The starting design is a helical minibinder of 92 residues: MEEELTEEEKEKIKKRQQQMKQVINFIKKFRKIVEKGKKKGKGKEKLEEILKKYLQLFSEYMRQNDETDDNFLFFVVAYKMLEKILKILEKS

Its target comes from a DNA-binding NarL/FixJ family response regulator of Armatimonas: MIEPEALKQAPSACPLSPAMLRLLQDAVALGTTNNKLLASHRGCPEETIKSLFYRINLALGTKSRSEAIMKAISEKWIDIKSDQH

Folding the sequences together gives this model.
């Protein structure tokens, strides 16, 4: 029997914007939550990265970037794939 | 303001992407071994015990550290992947 949870289960109601979700996916893909590296990858100021993580933590009720990423993975809002294929 | 990335910083990003890919691929190989060898008996129980030990160690590491540690996110990803493997073993 094929594992249906990955194919049929829609993500739960996600409180994060697309910009926030992309930031979390970038952090996983790059293996870092470093502001400078994420800002350069995204093409924005470091302060934008700081602000996005702050808002992510508020929306999720989390205290750290790692906690937010763990929650997003658990809720299946983001993927843990090396190349996204 | 902002300065562009140096060549060193570009290489660091590439290296970190490769390291994360290596972690994920290693654990995927382990998962395939577990799925192929879904055998009842002492091998399964020993694997469950080893996985629980590593999950506990990773959890302790993540409680003692934060995202300023360069390796922290590798542990987060590994933890979530190993947790899923343990659930597969417990189902069999």
């Amino acid at each position: 029997m094929i594992e249906p949870e990955a194919l049929k289960q829609a993500p739960s109601a996600c409180p994060l914007s697309p910009a926030m979700l992309r930031l979390l996916q970038d952090a996983v893909a790059l293996g870092t939550t470093n502001n400078k590296l994420l800002a350069s990858h995204r093409g924005c100021p470091e302060e934008t990265i700081k602000s996005l993580f702050y808002r992510i933590n508020l929306a999720l009720g989390t205290k750290s970037r790692s906690e937010a990423i763990m929650k997003a993975i658990s809720e299946k809002w983001i993927d843990i794939k090396s190349d996204q294929h | 303001m902002e300065e562009e990335l140096t060549e060193e910083e570009k290489e660091k990003i590439k290296k970190r992407q490769q390291q994360m890919k290596q972690v994920i691929n290693f654990i995927k190989k382990f998962r395939k071994i577990v799925e192929k060898g879904k055998k009842k008996g002492k091998g399964k129980e020993k694997l469950e015990e080893i996985l629980k030990k590593y999950l506990q160690l990773f959890s302790e590491y993540m409680r003692q550290n934060d995202e300023t540690d360069d390796n922290f996110l590798f542990f987060v990803v590994a933890y979530k992947m190993l947790e899923k493997i343990l659930k597969i073993l417990e189902k069999s």

The binder's first helix lies along target Leu30, Gly31 and Leu37, with salt bridges to target Lys36 and Asp83. Its third helix covers a hydrophobic patch formed by target Ile69, Met70, Ile73 and Ile80. All structures and binding effects described here are computed, not measured in a laboratory. Each variant edits the binder and is compared with the running best, initially the starting design.

What does Arg16Trp+Met20Leu+Lys21Ser do to the first helix's interface? Arg16 hydrogen-bonds to the backbone of target Gly31, Met20 grazes target Val28, Ala29 and Gly31, and Lys21 pairs with target Asp83.

Prediction: The modelled interface deteriorates. No reliable placement emerges, perhaps because two polar links are removed together.

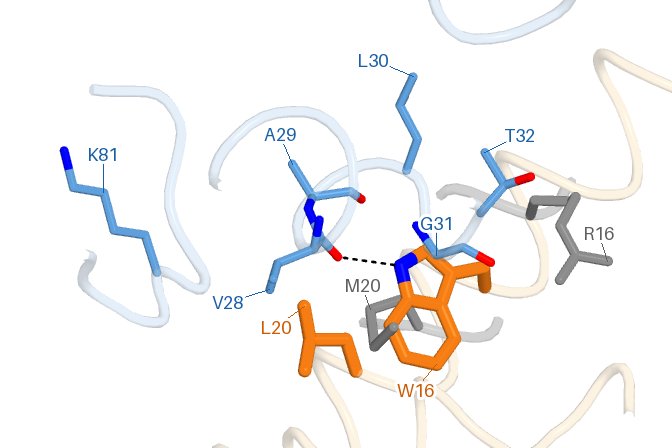
Arg16Trp+Met20Leu near target Val28 and Gly31, with old side chains gray, new ones orange and target residues blue. In every panel, a dashed line is a polar contact in that particular model; the description keeps to bonds found in a majority of the models.

How about Arg16Glu+Met20Asn+Ile24Tyr, which also replaces an isoleucine resting against target Ile80 and Ser82?

Prediction: This variant is expected to be a weaker binder. Its position is uncertain, so the charge reversal, added polarity and added bulk all remain suspects.

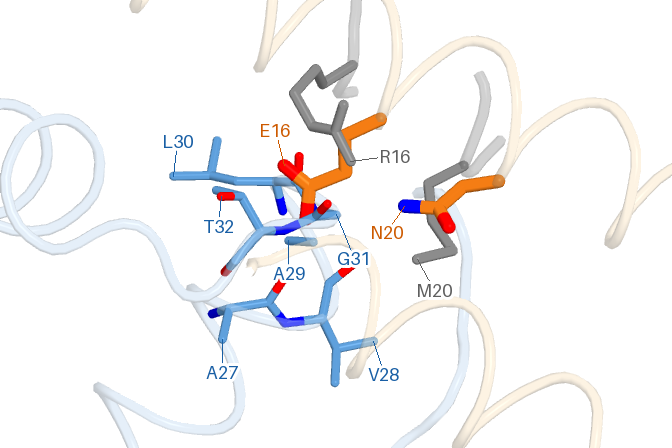
Arg16Glu+Met20Asn, overlaid on the starting design's pose, beside target Val28 and Gly31.

Ile13 touches target Leu37, and third-helix Met81 touches target Ile80. What follows from Ile13Glu+Met81Ala?

Prediction: The edits are predicted to weaken binding. The complex is poorly defined; plausibly, a charge and a shortened side chain suit these hydrophobic partners less well.

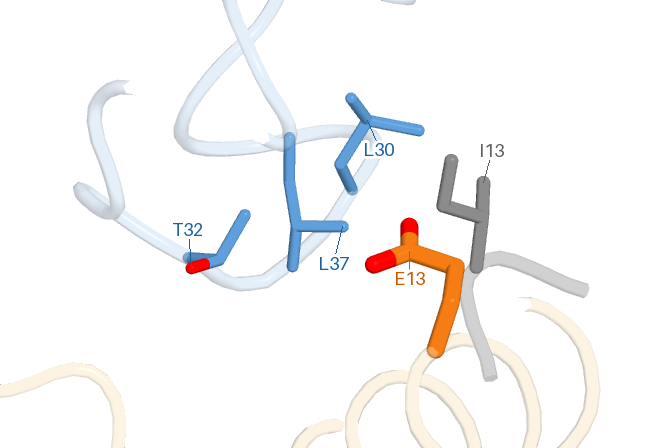
Ile13Glu beside target Leu30 and Leu37.

What happens with Met20Ile+Phe72Tyr, where the methionine skims target Gly31 and the phenylalanine lies against target Ser66?

Prediction: A predicted loss, with no dependable docking. Branched isoleucine may fit less easily than flexible methionine, though the edits are not separated.

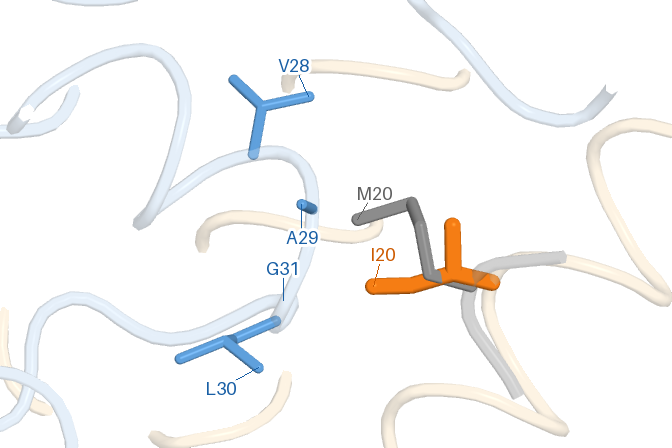
Met20Ile near target Val28, Ala29 and Gly31.

How does Ile24Leu+Leu73Phe+Val76Ala fare? Ile24 meets target Ile80; on the third helix, Leu73 nestles among target Ala27, Gly31, Thr32 and Ile69, and Val76 covers target Met70.

Prediction: It is predicted to bind worse. No clear arrangement results, but phenylalanine could crowd its site while alanine leaves a gap.

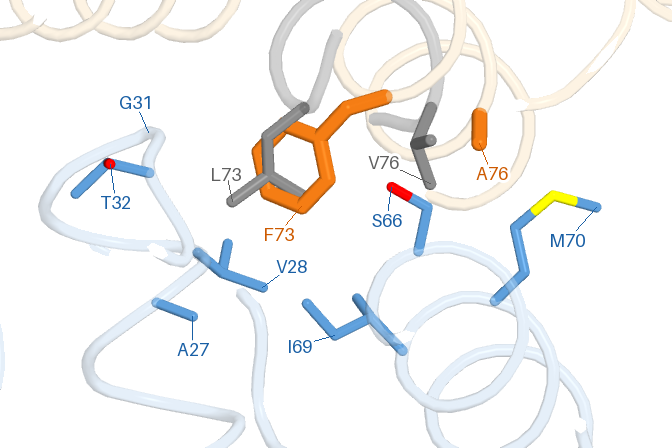
Leu73Phe+Val76Ala among target Gly31, Thr32, Ile69 and Met70.

What if Glu9Asp+Ile13Thr shortens both the glutamate paired with target Lys36 and the isoleucine on target Leu37?

Prediction: The modelled interface improves, and this becomes the running best. Asp9 only brushes target Lys36 and Ser40, Thr13 meets target Leu30 and His41, and Arg16 gains contact with target Thr32. Smaller side chains may let the helix settle differently.

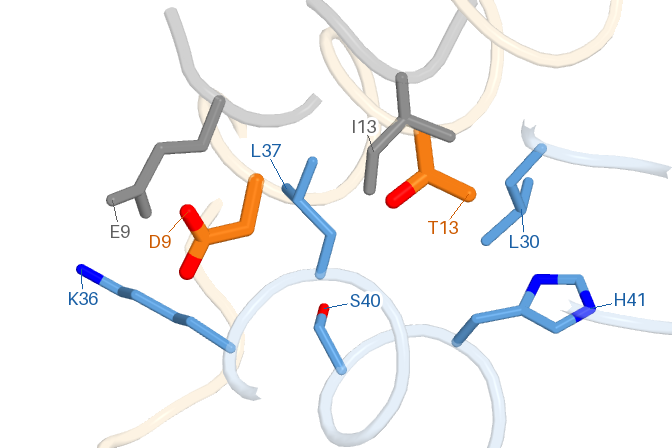
Glu9Asp+Ile13Thr with target Leu30, Lys36, Leu37 and His41.

What comes of Glu2Tyr+Arg16Ala? Glu2, in the opening loop, touches target Pro45, while Arg16 hydrogen-bonds to the backbone of target Leu30 and Gly31.

Prediction: A large predicted loss. The binder finds no settled position, suggesting that this version of the interface may depend on the arginine's hydrogen bonds.

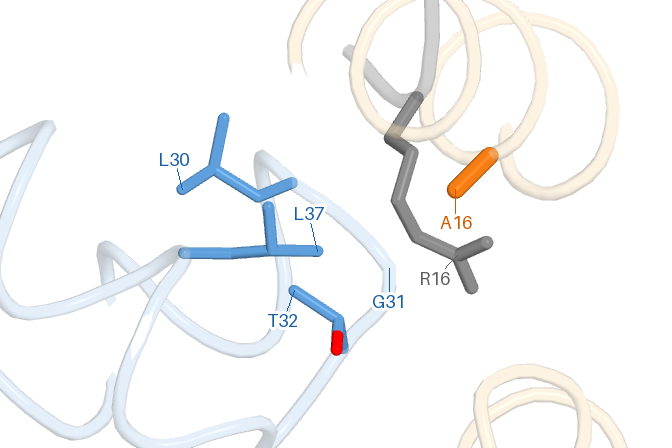
Arg16Ala beside target Leu30, Gly31 and Thr32.

Thr13 and Gln17 both contact target Leu30, while Lys80 lies on target Ile73 and hydrogen-bonds to target Ser74. What does Thr13Leu+Gln17Thr+Lys80Ala bring?

Prediction: It is predicted to bind far better and becomes the running best. Leu13 spans target Leu30 and Leu37, Thr17 makes only light contact, and Ala80 still meets target Ile73. Leu5 and Met20 gain packing against target Leu37 and Gly31, respectively. A leucine shielding two target leucines from water is a plausible cause, though the three edits share the credit.

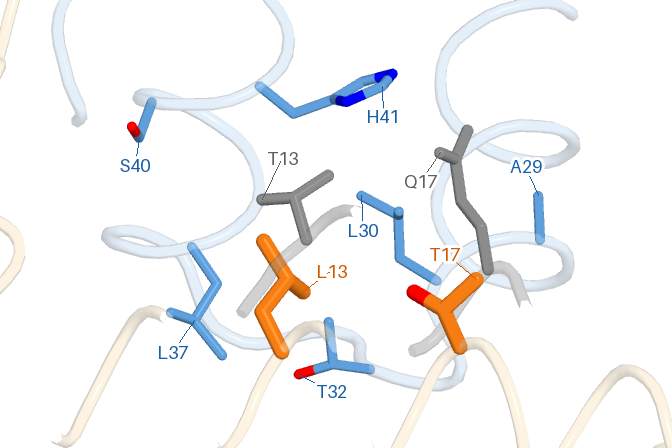
Thr13Leu+Gln17Thr near target Ala29, Leu30 and Leu37.

Where does Met20Ala+Leu73Phe+Met81Trp lead? Met20 and Leu73 both sit against target Gly31, and Met81 against target Ile80.

Prediction: The modelled interface deteriorates sharply, leaving no trustworthy arrangement. Two bulky aromatic side chains may overfill the interface as alanine withdraws a contact.

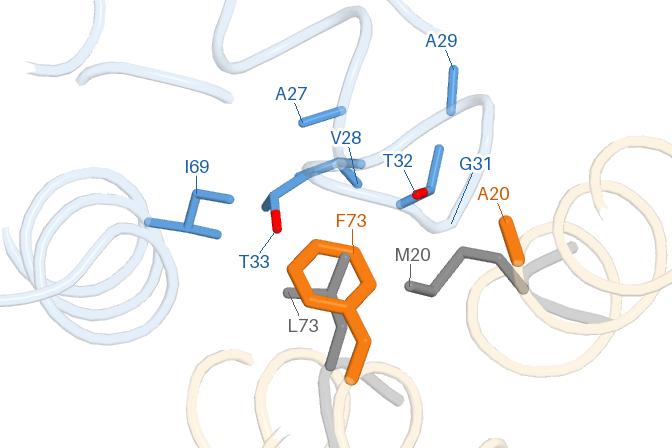
Met20Ala+Leu73Phe around target Val28, Gly31 and Ile69.

And Thr17Ala+Met20Gln? Thr17 lightly touches target Ala29 and Leu30, next to Met20 on target Gly31.

Prediction: This is expected to be a much weaker binder. Its placement is unresolved, but glutamine is close to methionine in size, so polarity may be the difficulty.

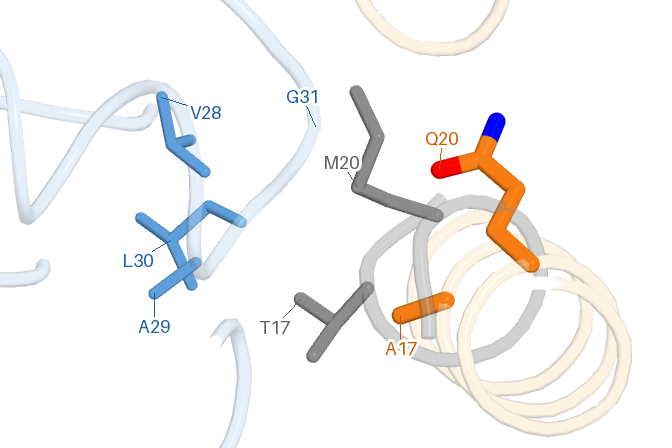
Thr17Ala+Met20Gln beside target Ala29, Leu30 and Gly31.

What is the effect of Arg16Gln+Thr17Leu, replacing the arginine bonded to target Gly31 and the threonine skimming target Leu30?

Prediction: The pair is predicted to weaken binding greatly, and no convincing complex forms. Glutamine's shorter reach or leucine's extra bulk could be responsible.

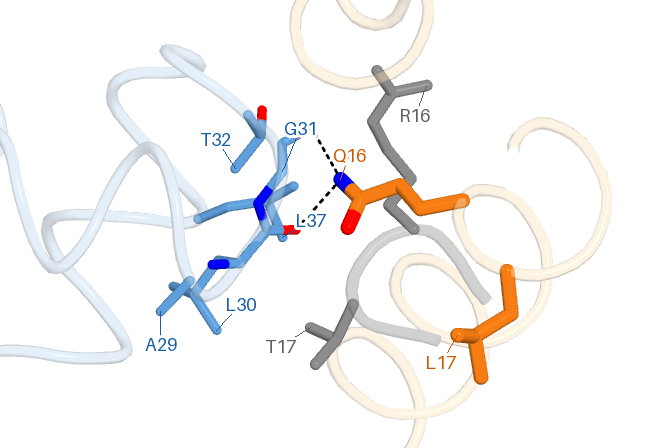
Arg16Gln+Thr17Leu near target Leu30 and Gly31.

Lys21 touches target Ser82, and Asn25 hydrogen-bonds to it. How does Lys21Arg+Asn25Lys compare?

Prediction: Modelled binding is about the same, and the edits are not kept. Arg21 forms a salt bridge with target Asp83 while Lys25 grazes target Gln84, apparently trading one polar link for another.

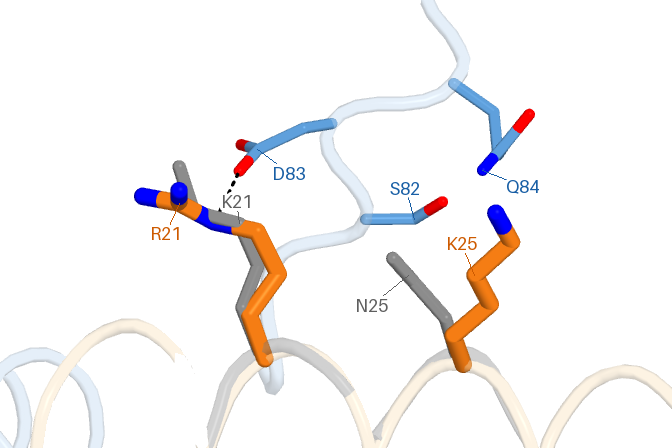
Lys21Arg+Asn25Lys with target Ser82, Asp83 and Gln84.

What about Glu2Tyr+Ile24Leu, given that Glu2 now has no steady partner and Ile24 rests on target Ile80?

Prediction: A predicted gain makes this the running best. Tyr2 brushes target Ser40 and Glu46, and Leu24 stays on target Ile80. Asp9, Arg16 and Met20 gain packing against target Lys36, Gly31 and Val28, respectively, while contacts with target Ser82 lapse, suggesting that the helix reseats. Both edits appear in earlier losing variants, so context matters.

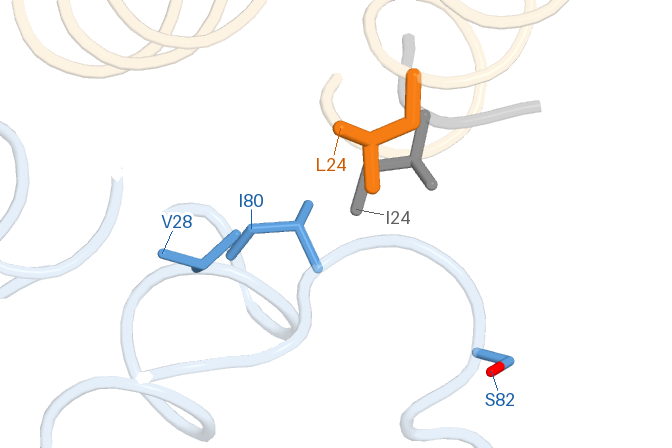
Ile24Leu beside target Val28, Ile80 and Ser82.

What does Leu5Ile+Met62Val do? Loop residue Leu5 lies across target Lys36, Leu37 and Ser40, and second-helix Met62 reaches target Met70.

Prediction: It is predicted to bind far worse. Ile5 keeps only target Ser40, Val62 has no steady partner, and binder Glu67 loses its hydrogen bond to target Ser64. Both replacements are hydrophobic, so shape and reach probably matter.

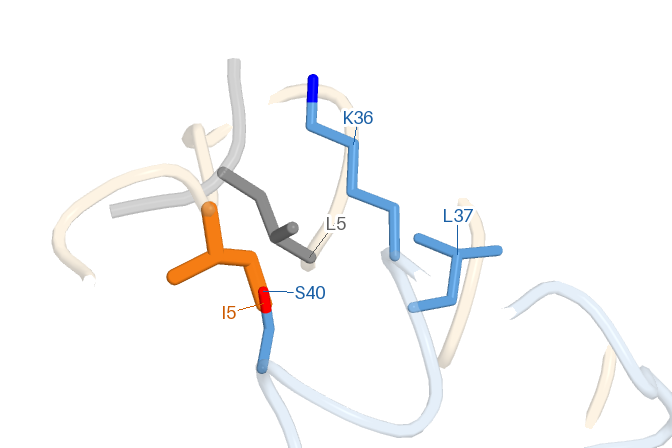
Leu5Ile with target Lys36, Leu37 and Ser40.

Arg31, on the first helix, has no lasting target contact, and Phe72 meets target Ser66. What results from Arg31Lys+Phe72Tyr?

Prediction: Expected binding hardly changes, and the running best stands. Tyr72 keeps the contact with target Ser66. That tolerance points toward Met20Ile as the likelier problem in Met20Ile+Phe72Tyr.

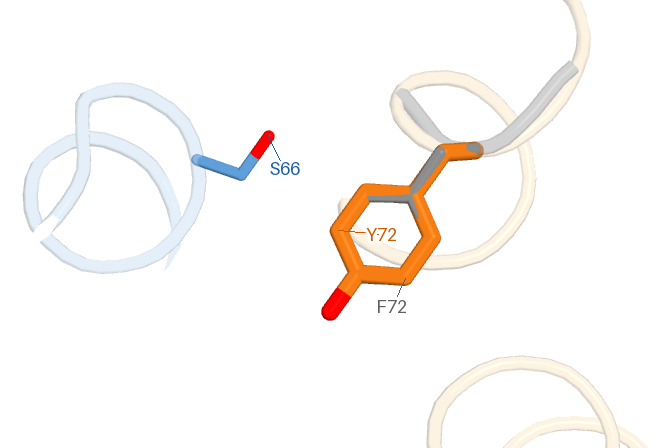
Phe72Tyr beside target Ser66.

How does Asp9Glu+Arg16Ala+Lys84Val turn out? Asp9 now forms a salt bridge with target Lys36, Arg16 bonds to target Gly31, and third-helix Lys84 touches target Ile73 and Lys76.

Prediction: It is predicted to bind about as well, and is not carried forward. Glu9 keeps the bridge, Ala16 touches target Gly31 without the hydrogen bond, and Val84 retains target Ile73. Thr17 gains a hydrogen bond to target Leu30's backbone, and Glu3 pairs with target Lys36. These links, or the improved running best, may explain why Arg16Ala is tolerated this time.

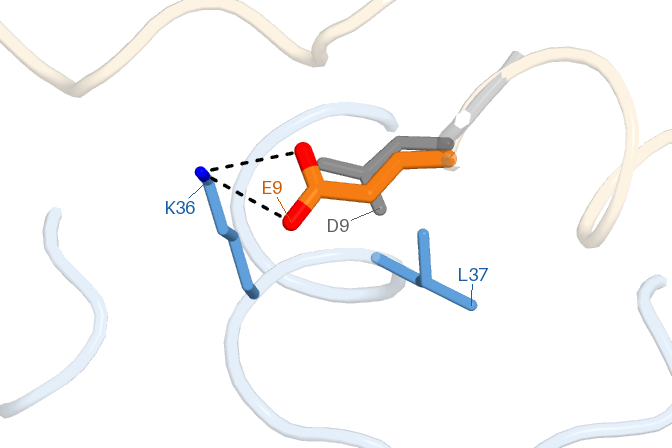
Asp9Glu near target Lys36 and Leu37.

What should we expect from Tyr2Leu+Glu67Gln? Tyr2 grazes target Ser40 and Glu46, while binder Glu67, in a loop, hydrogen-bonds to target Ser64 and Ser66 and the backbone of target Arg65 and Ser66.

Prediction: The modelled interface deteriorates severely. Leu2 finds target Cys44 and Pro45, but Gln67 only skims the two serines. A charged carboxylate probably accepts this cluster of hydrogen bonds better than a neutral amide.

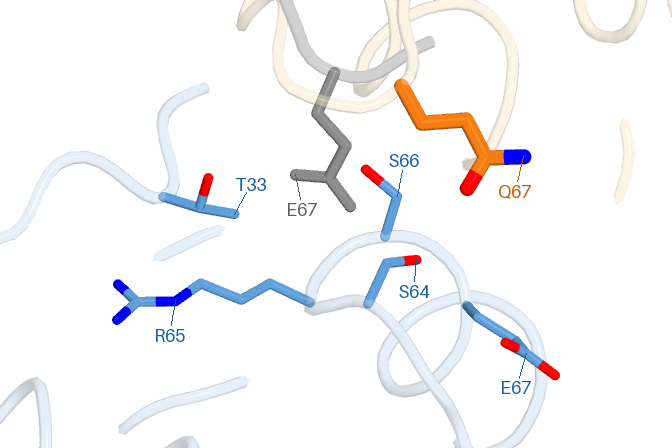
Binder Glu67Gln beside target Ser64, Arg65 and Ser66.

What happens when Tyr2Gln+Val77Glu replaces that lightly engaged tyrosine and the third-helix valine lying against target Val28 and Ile73?

Prediction: A much weaker binder is expected, with no reliable docking. Burying a charge between hydrophobic side chains is the likely cost.

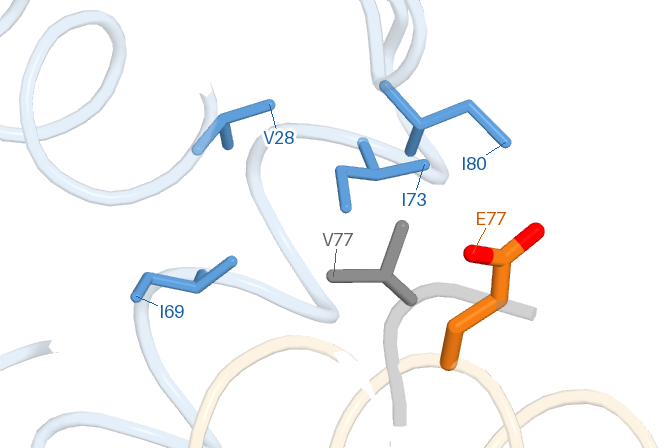
Val77Glu among target Val28, Ile69, Ile73 and Ile80.

The overall best, predicted to bind far better than the start, carries Glu2Tyr+Glu9Asp+Ile13Leu+Gln17Thr+Ile24Leu+Lys80Ala: MYEELTEEDKEKLKKRTQQMKQVLNFIKKFRKIVEKGKKKGKGKEKLEEILKKYLQLFSEYMRQNDETDDNFLFFVVAYAMLEKILKILEKS

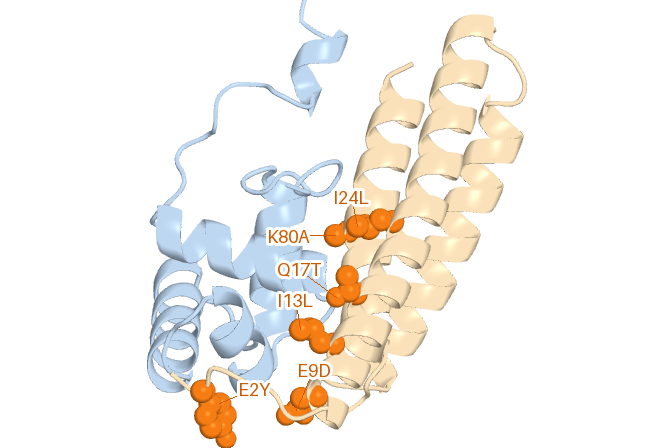
The whole final complex, with the target pale blue, the binder pale orange and side chains that differ from the start as orange spheres.

What, then, does this target want? Because edits always come in groups, the lessons for single positions are inferences. The predictions favor closely fitted hydrophobic side chains: Leu5 and Leu13 around target Leu37, Met20 on target Val28 and Gly31, Leu24 and Met81 on target Ile80, and Met62 reaching target Met70. On the third helix, they favor Leu73, Val76, Val77 and a small Ala80 over target Ile69, Met70 and Ile73.

They also favor polar anchors: an acid at binder position 9 for target Lys36, binder Glu67 for target Ser64 to Ser66, and a hydrogen-bond donor, here Arg16, for the target backbone around Gly31. Binder positions 21, 25, 31 and 72 appear to tolerate chemically similar replacements. The predictions argue against replacing Met20, enlarging Leu73, putting beta-branched residues at binder positions 5 and 62, neutralizing binder Glu67, or placing a charge at binder positions 13 and 77.